# Shaping a minibinder for a peptidoglycan-binding protein

The starting design is a 93-residue minibinder that lays its second and fourth helices against a peptidoglycan-binding protein from Akkermansia muciniphila.

Target sequence: MQAPLYNGVPLQEGDESGDIKKLQIYLNGIAKFYPSIRKVQEDGRFDSSMKQAVLSFQKIFSLIPNGLIDEGTFDKICKAYAMVNK

Starting design: SNLSPEERAAVDMRKVLAAVSDYKRRYRAGEKDLDQPYAAVAEAMLTQAKAAEKVGDGAKREFIRFLEEQLKEFPDDPQMQKIARHVIRNLRN

A model of the two together, with the target as the first chain:
């Protein structure tokens, strides 16, 4: 699986893409070690359940809890996944 | 800003000790929401594991010993068990 790419535009509820699917896979891997993060469908659709997972992620990693995947949240998700997927 | 591997591991170990100390205090106090304190512990342990790898086998074995102590201290805490065992496995590979 190729790593997701951040194109400079925050990802949000309603968006759909292959990069969102990759981020869903990443969030589910992270959720195995951080139980406050609920698993999501890996369908590439940024829905309300994915927004809740992003909010939980942001809260426990002390990011701004806005439910958006901006560059800071994107980078932290990628780092957290790399740390648990070693 | 350019710490040696040994200096980086010492800094990261102090963060592990602080996060674990805070987690233990809250756990023993019966606090119901430990999600954020746990995330701090897990992130600190994963970070120290990477630092210990850069130092070498002695640092890795020392950190494994610390993690084994946490497994004994938290026998009924599934998330502490999961993260500590995961990090030990990674250090032994």
């Amino acid at each position: 699986m190729q790593a997701p790419l951040y194109n400079g535009v925050p990802l949000q509820e309603g968006d759909e893409s292959g990069d969102i699917k990759k981020l869903q896979i990443y969030l589910n891997g992270i959720a195995k070690f951080y139980p406050s993060i609920r698993k999501v469908q890996e369908d590439g659709r940024f829905d309300s359940s994915m927004k809740q997972a992003v909010l939980s992620f942001q809260k426990i990693f002390s990011l701004i809890p806005n439910g958006l995947i901006d560059e800071g949240t994107f980078d932290k998700i990628c780092k957290a996944y790399a740390m648990v997927n070693k | 800003s350019n710490l040696s591997p040994e200096e980086r591991a010492a800094v990261d170990m102090r963060k592990v000790l602080a996060a674990v100390s805070d987690y233990k205090r809250r756990y023993r106090a019966g606090e119901k929401d430990l999600d954020q304190p746990y995330a701090a512990v897990a992130e600190a342990m994963l970070t120290q594991a990477k630092a210990a790898e850069k130092v070498g086998d002695g640092a890795k074995r020392e950190f494994i010993r610390f993690l084994e102590e946490q497994l004994k201290e938290f026998p009924d805490d599934p998330q502490m068990q999961k993260i500590a065992r995961h990090v030990i496995r990674n250090l032994r590979n």

Helix 2 runs past the target's Tyr34–Pro35–Ser36 loop and touches its Ile60, Phe61 and Met83, while helix 4 meets target Lys32, Phe33, Pro35 and Lys86. All structures and binding outcomes here are computed, and none has been measured. Each variant edits the binder and is compared with the baseline, the best design so far.

## Helix 2 and the target's loops

Problem: Binder Ala39 rests against target Tyr34 and Ile60, while Ala40 has no steady partner. What does A39D/A40M do?

Solution: The predicted effect is strongly positive, and this variant becomes the baseline. Asp39 keeps both contacts and hydrogen-bonds to the backbone and side chain of target Ser36, although binder Gln36 and Tyr38 each lose a hydrogen bond. Met40 finds no steady partner, so anchoring by aspartate is the likelier explanation, but the edits are not separated.

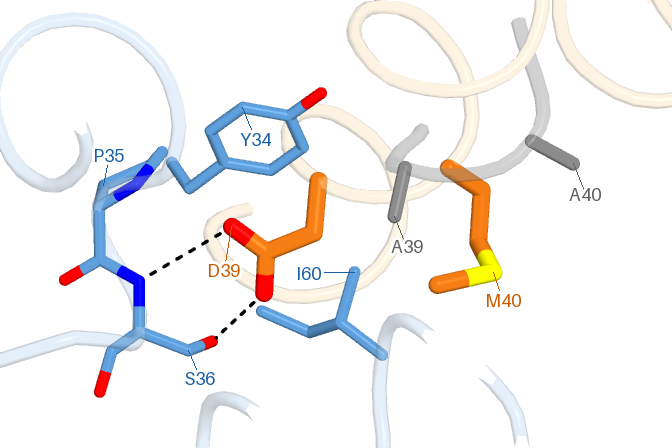
A39D/A40M beside target Tyr34, Pro35, Ser36 and Ile60, with old side chains gray, new ones orange and target residues blue. Here and below, any dashes link polar atoms that lie close in one sampled model; the text goes by what most predictions agree on, which may be fewer bonds.

Problem: Binder Gln36 grazes target Ser36, and Glu53 forms a salt bridge with target Lys86. How does Q36E/E53Q fare?

Solution: The predicted effect is neutral, so the baseline stands. Glu36 remains marginal, and Gln53 only brushes target Lys86. That salt bridge may be worth little, as is common for exposed charge pairs.

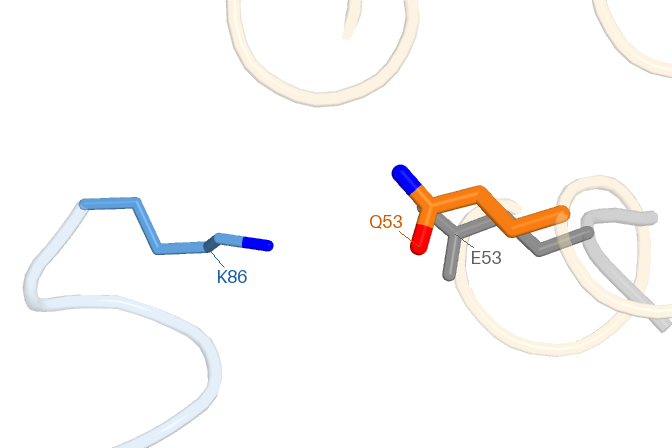
E53Q beside target Lys86.

Problem: Binder Tyr38 lies against target Pro35, and Asp39 bonds to target Ser36 while touching Tyr34 and Ile60. What follows from Y38F/D39N?

Solution: This pair has a strongly negative predicted effect. Phe38 still meets target Pro35. Asn39 keeps both hydrogen bonds but no longer packs against target Tyr34 or Ser36. A neutral amide may hold the loop less well than a carboxylate, though either edit could be responsible.

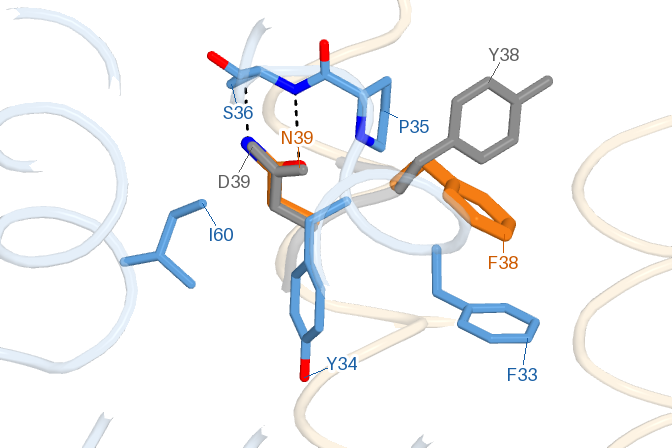
Y38F/D39N with target Phe33, Tyr34, Pro35, Ser36 and Ile60.

## The aromatic patch and its edges

Problem: Binder Glu43 leans on target Tyr34 and Phe61, while Lys50 has no lasting contact. What happens with E43A/K50E?

Solution: The predicted effect is positive, and both edits enter the baseline. Ala43 touches the same two rings, and Glu50 gains a salt bridge with target Lys79. Removing a charge from an aromatic surface could help, as could the new charge pair.

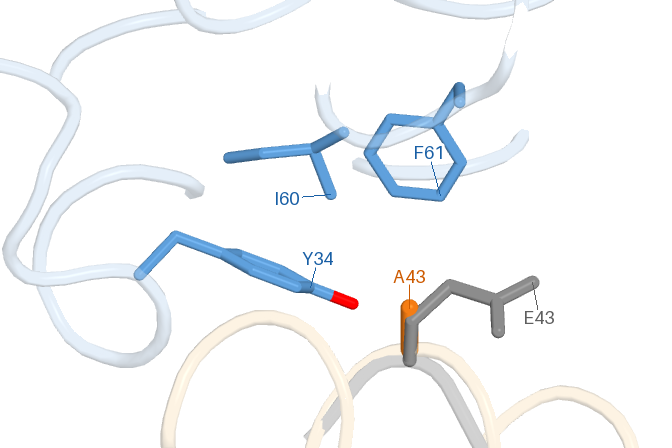
E43A near target Tyr34, Ile60 and Phe61.

Problem: Binder Leu46 contacts target Tyr34 and Met83, and Gln79 skims target Pro35. How does L46N/Q79D compare?

Solution: Here the predicted effect is strongly negative. Asn46 hydrogen-bonds to target Tyr34 and still touches Met83, but Asp79 has no steady partner, and binder Lys82 and His86 lose their hydrogen bonds to the target backbone. A polar amide is probably a poor substitute for leucine on this hydrophobic patch, although Asp79 may share the blame.

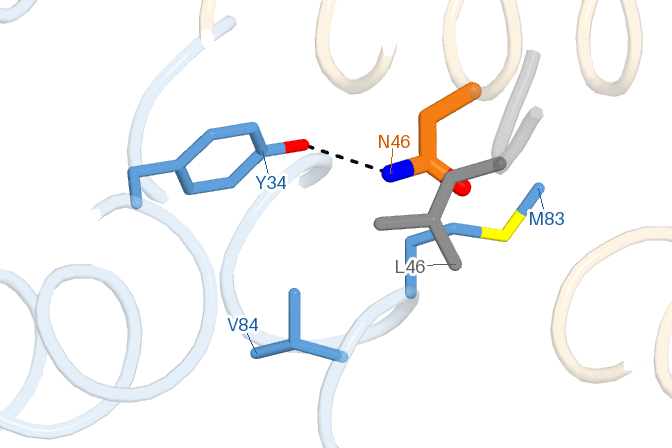
L46N with target Tyr34, Met83 and Val84.

Problem: Binder Ala43 sits against target Tyr34 and Phe61, and Glu50 pairs with target Lys79. What comes of A43L/E50P?

Solution: The predicted effect is strongly negative. The variant has no reliably modelled placement, so its contacts cannot be read. Proline lacks the backbone NH that a helix needs and may distort helix 2, while leucine may fit poorly at 43.

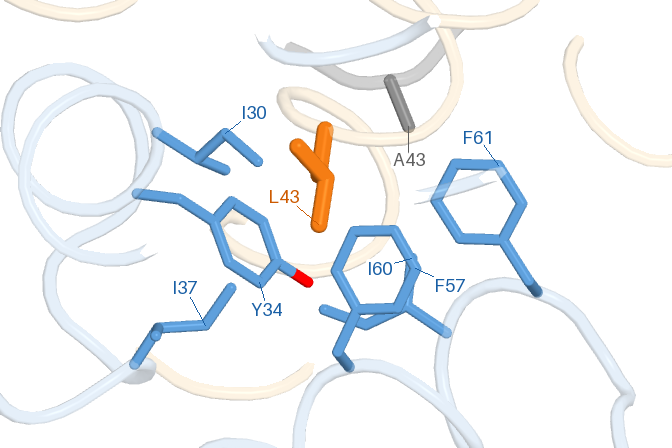
A43L among target Ile30, Tyr34, Ile37, Phe57, Ile60 and Phe61.

Problem: Binder Ala42 touches target Tyr34, and Ala43 touches both that ring and target Phe61. What does A42P/A43R change?

Solution: A negative effect is predicted. Both positions keep their partners, and residue 43 adds hydrogen bonds to target Tyr34 and the Ile60 backbone, but binder Leu46 loses touch with Tyr34. Helix strain from proline, or a charge beside the rings, may outweigh the added bonds.

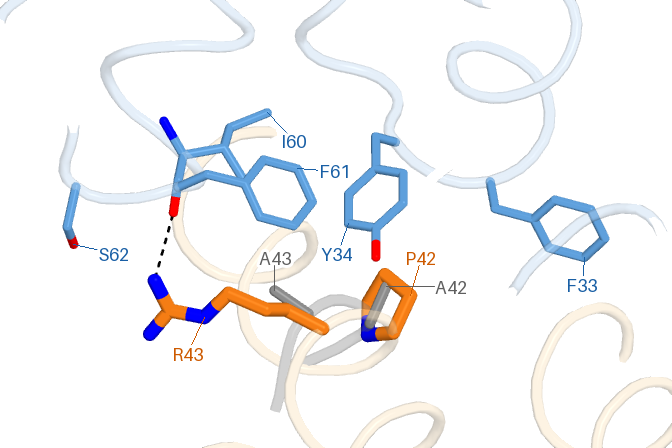
A42P/A43R with target Phe33, Tyr34, Ile60, Phe61 and Ser62.

Problem: Binder Ala42 meets target Tyr34, while His86 on helix 4 contacts target Phe33 and Val84 and bonds to the Val84 backbone. What is the result of A42I/H86K?

Solution: The predicted effect is strongly negative. Every one of those contacts survives, and the new lysine adds a hydrogen bond to the backbone of target Lys86, so the contacts do not explain the result. Branched isoleucine might be an awkward fit, or the histidine ring might be missed.

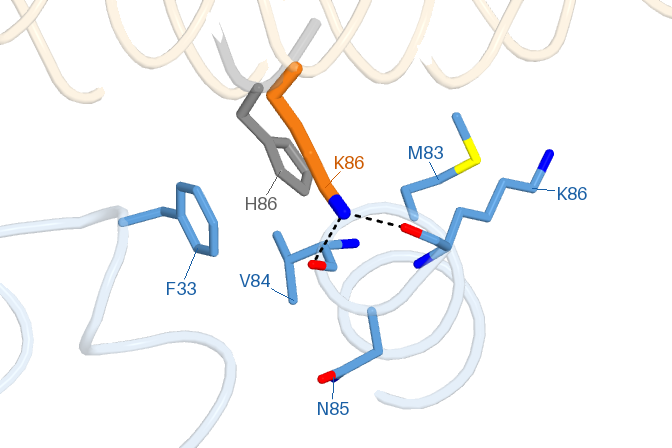
H86K beside target Phe33, Met83, Val84, Asn85 and Lys86.

Problem: Binder Leu46 lies against target Tyr34 and Met83. What does L46F do alone?

Solution: Its predicted effect is positive, and Phe46 joins the baseline. The ring keeps both partners and also reaches target Phe33 and Val84. A broader nonpolar side chain apparently covers this patch more completely, and here the credit belongs to a single edit.

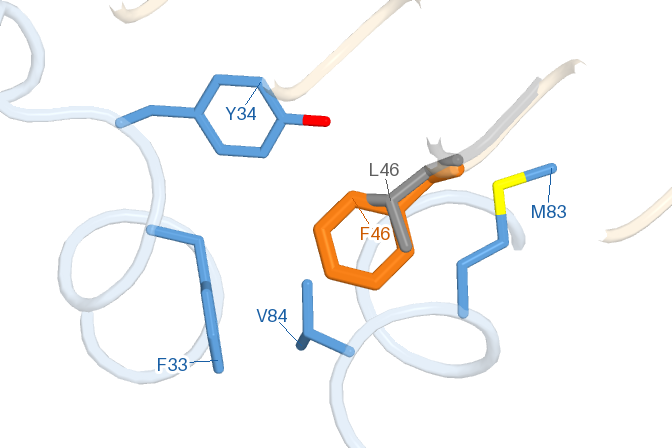
L46F among target Phe33, Tyr34, Met83 and Val84.

## Around target Tyr34 and Ser36

Problem: Binder Asp39 makes two hydrogen bonds to target Ser36 and nestles against its Tyr34 and Ile60. How does D39F fare?

Solution: The predicted effect is strongly negative, and the model cannot place the binder with confidence. Phenylalanine has no side-chain atoms that could make those bonds, and its ring may be too large for the space.

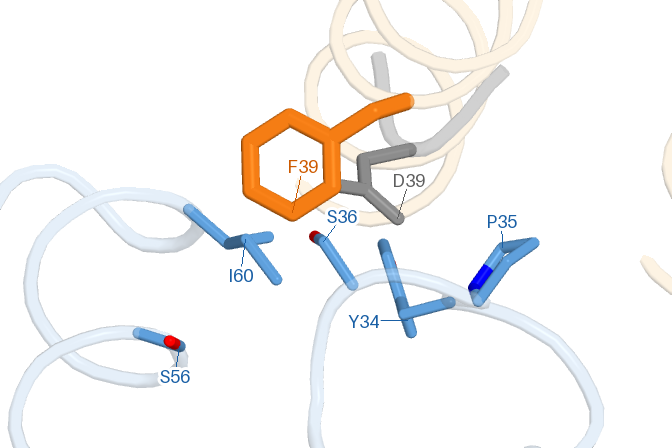
D39F near target Tyr34, Pro35, Ser36, Ser56 and Ile60.

Problem: Binder Ala42 rests on target Tyr34, and Glu50 pairs with target Lys79 while touching Met83. What follows from A42D/E50D?

Solution: For this variant the predicted effect is strongly negative. Asp42 gains a hydrogen bond to target Tyr34, but the shorter Asp50 holds neither former partner. The binder shifts, with Asp35 and Tyr38 leaving target Pro35 and Phe46 leaving target Phe33. A charge against the tyrosine ring and lost reach at 50 are both plausible causes.

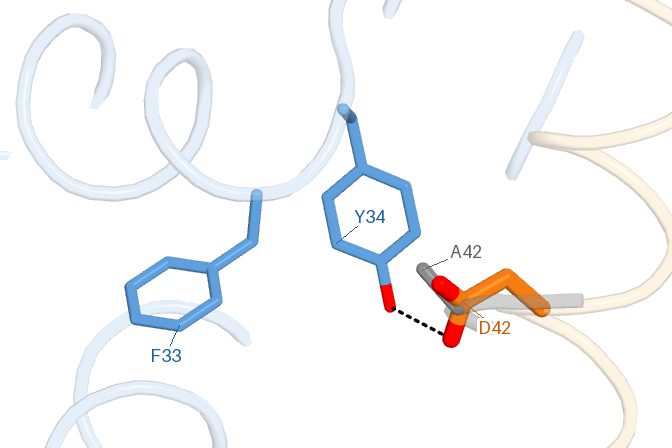
A42D beside target Phe33 and Tyr34.

Problem: Binder Asp39 grips target Ser36 next to Ile60, and both it and Ala42 touch target Tyr34. What happens with D39E/A42M?

Solution: The pair's predicted effect is strongly negative. Glu39 keeps the Ser36 bonds but trades target Ile60 for Pro35, and Met42 extends to target Phe33. Binder Glu50 gains a salt bridge with target Lys76, yet Asp35 and Tyr38 lose target Pro35, and Phe46 loses target Phe33. The longer side chains may nudge helix 2 out of its seat.

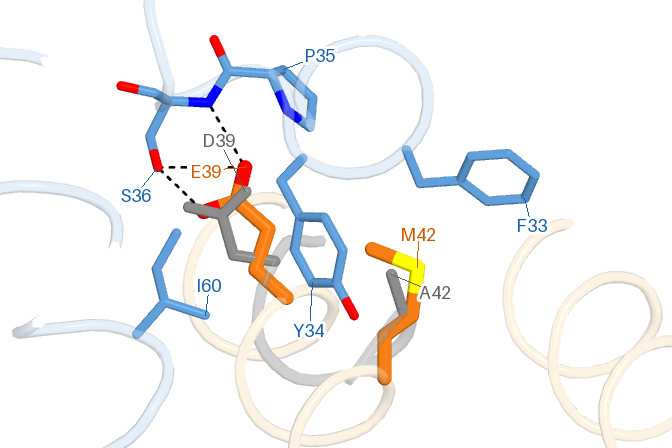
D39E/A42M with target Phe33, Tyr34, Pro35, Ser36 and Ile60.

Problem: Binder Asp39 bonds to target Ser36 and packs against that residue, Tyr34 and Ile60. What does D39Q do by itself?

Solution: The predicted effect is strongly negative. Gln39 retains both hydrogen bonds and touches target Tyr34, Pro35 and Ile60, so the contacts alone give little warning. Together with the asparagine and glutamate variants, this suggests that aspartate's short reach and its charge both matter.

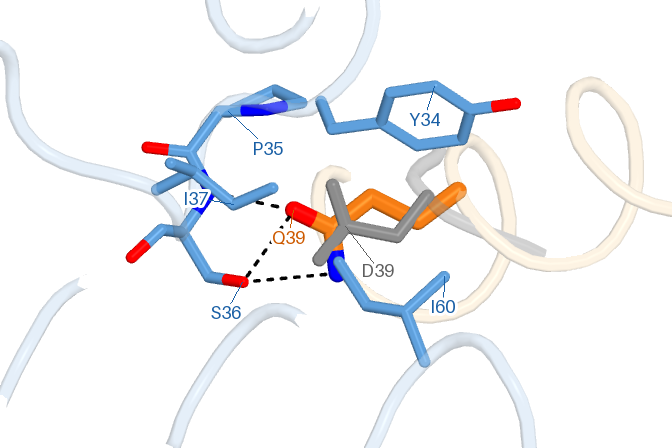
D39Q near target Tyr34, Pro35, Ser36, Ile37 and Ile60.

Problem: Binder Asp35 lies against target Pro35. How does D35L compare?

Solution: The predicted effect is neutral, and the baseline keeps aspartate. Leu35 makes the same contact, suggesting that this position is fairly indifferent to charge.

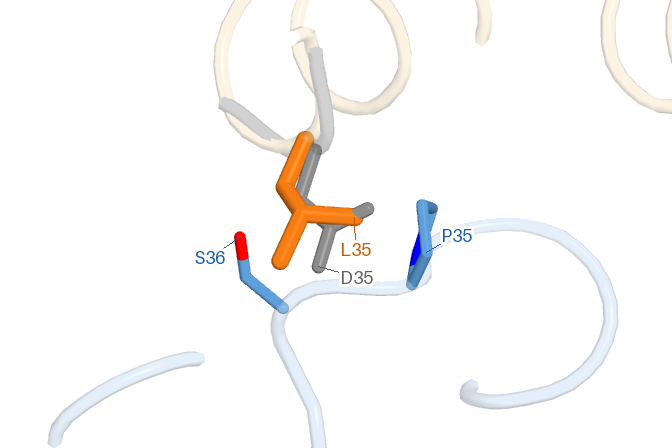
D35L beside target Pro35 and Ser36.

Problem: Binder Asp39 holds target Ser36, and Phe46 covers target Phe33, Tyr34, Met83 and Val84. What comes of D39R/F46Y?

Solution: A strongly negative effect is predicted, with no dependable model of the complex. Arginine reverses the charge and adds length at 39, which could be enough given the other replacements there. The cost of tyrosine's hydroxyl at 46, if any, cannot be separated.

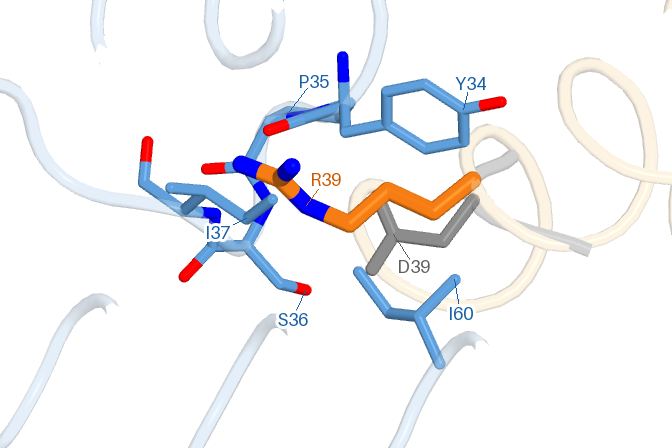
D39R, overlaid on the baseline's pose, with target Tyr34, Pro35, Ser36, Ile37 and Ile60.

## The rim and outer surface

Problem: Binder Gly58, in helix 3, has no steady contact with the target. What does G58D do?

Solution: The predicted effect is neutral, leaving the baseline unchanged. Asp58 also finds no partner, probably because it lies too far from the interface.

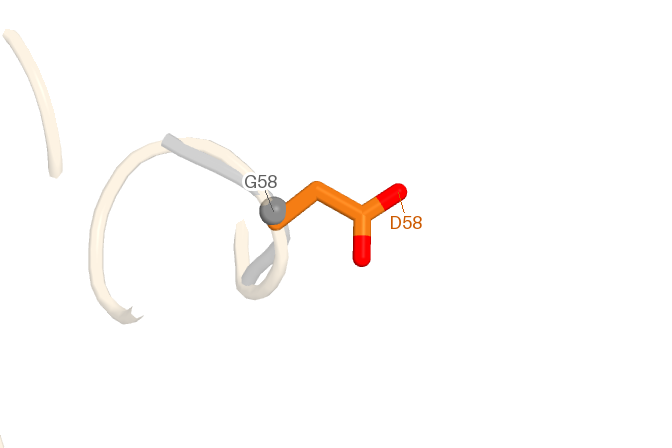
G58D, with no target residue close enough to be drawn.

Problem: Binder Gln36 just brushes target Ser36, and Tyr38 rests on target Pro35. What is the result of Q36A/Y38F?

Solution: The predicted effect is positive, and both edits are carried forward. The contacts are unchanged and so do not explain the gain. Alanine may steady the helix, and phenylalanine sheds a hydroxyl that makes no bond to the target in the baseline. The result also points toward Asn39 as the trouble in Y38F/D39N.

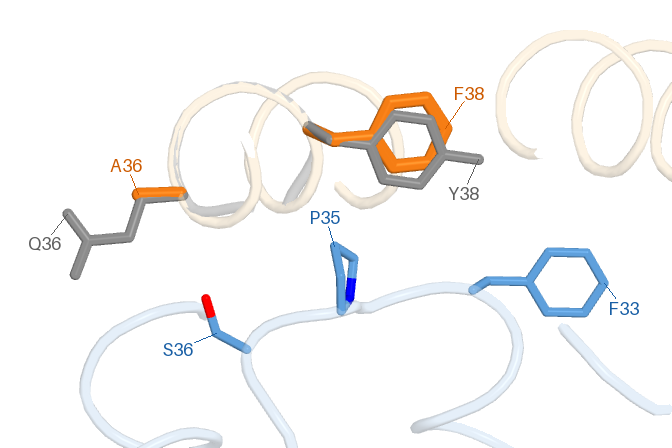
Q36A/Y38F near target Phe33, Pro35 and Ser36.

## What the target favors

The best design overall carries Q36A/Y38F/D39D's partner edits described above; in full, relative to the start, it is Q36A/Y38F/D39 from A39D/A40M/E43A/L46F/K50E. Its interface is confidently modelled, and its predicted binding is far better than the start's.

Best design: SNLSPEERAAVDMRKVLAAVSDYKRRYRAGEKDLDAPFDMVAAAMFTQAEAAEKVGDGAKREFIRFLEEQLKEFPDDPQMQKIARHVIRNLRN

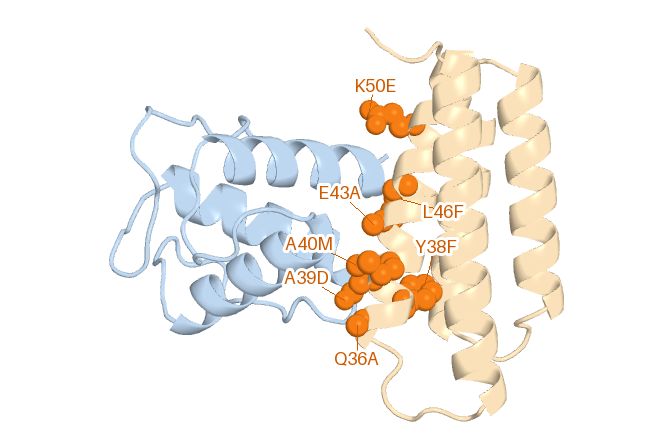
The whole complex, with the target pale blue, the binder pale orange and side chains that differ from the start as orange spheres.

The predictions favor two anchors on binder helix 2: a short, acidic Asp39 bonded to target Ser36, and a broad, nonpolar Phe46 over target Phe33, Tyr34, Met83 and Val84. Between them, alanine is favored at 42 and 43, although these positions change only alongside other edits.

In the best model, binder Phe38 rests on target Pro35, Met40 reaches target Ile60, and Glu50 touches target Met83, though its salt bridge with target Lys79 does not persist. On helix 4, Lys82 and His86 flank target Phe33 and bond to the target backbone at Lys32 and Val84. Binder positions 35, 36, 53 and 58 appear more forgiving.

The predictions argue against replacing Asp39, even with a close relative, and against variants that put proline in helix 2, bulk or charge at 42, or a small polar residue at 46. They favor a close fit against the target's loop and aromatic rings over extra hydrogen bonds that disturb it.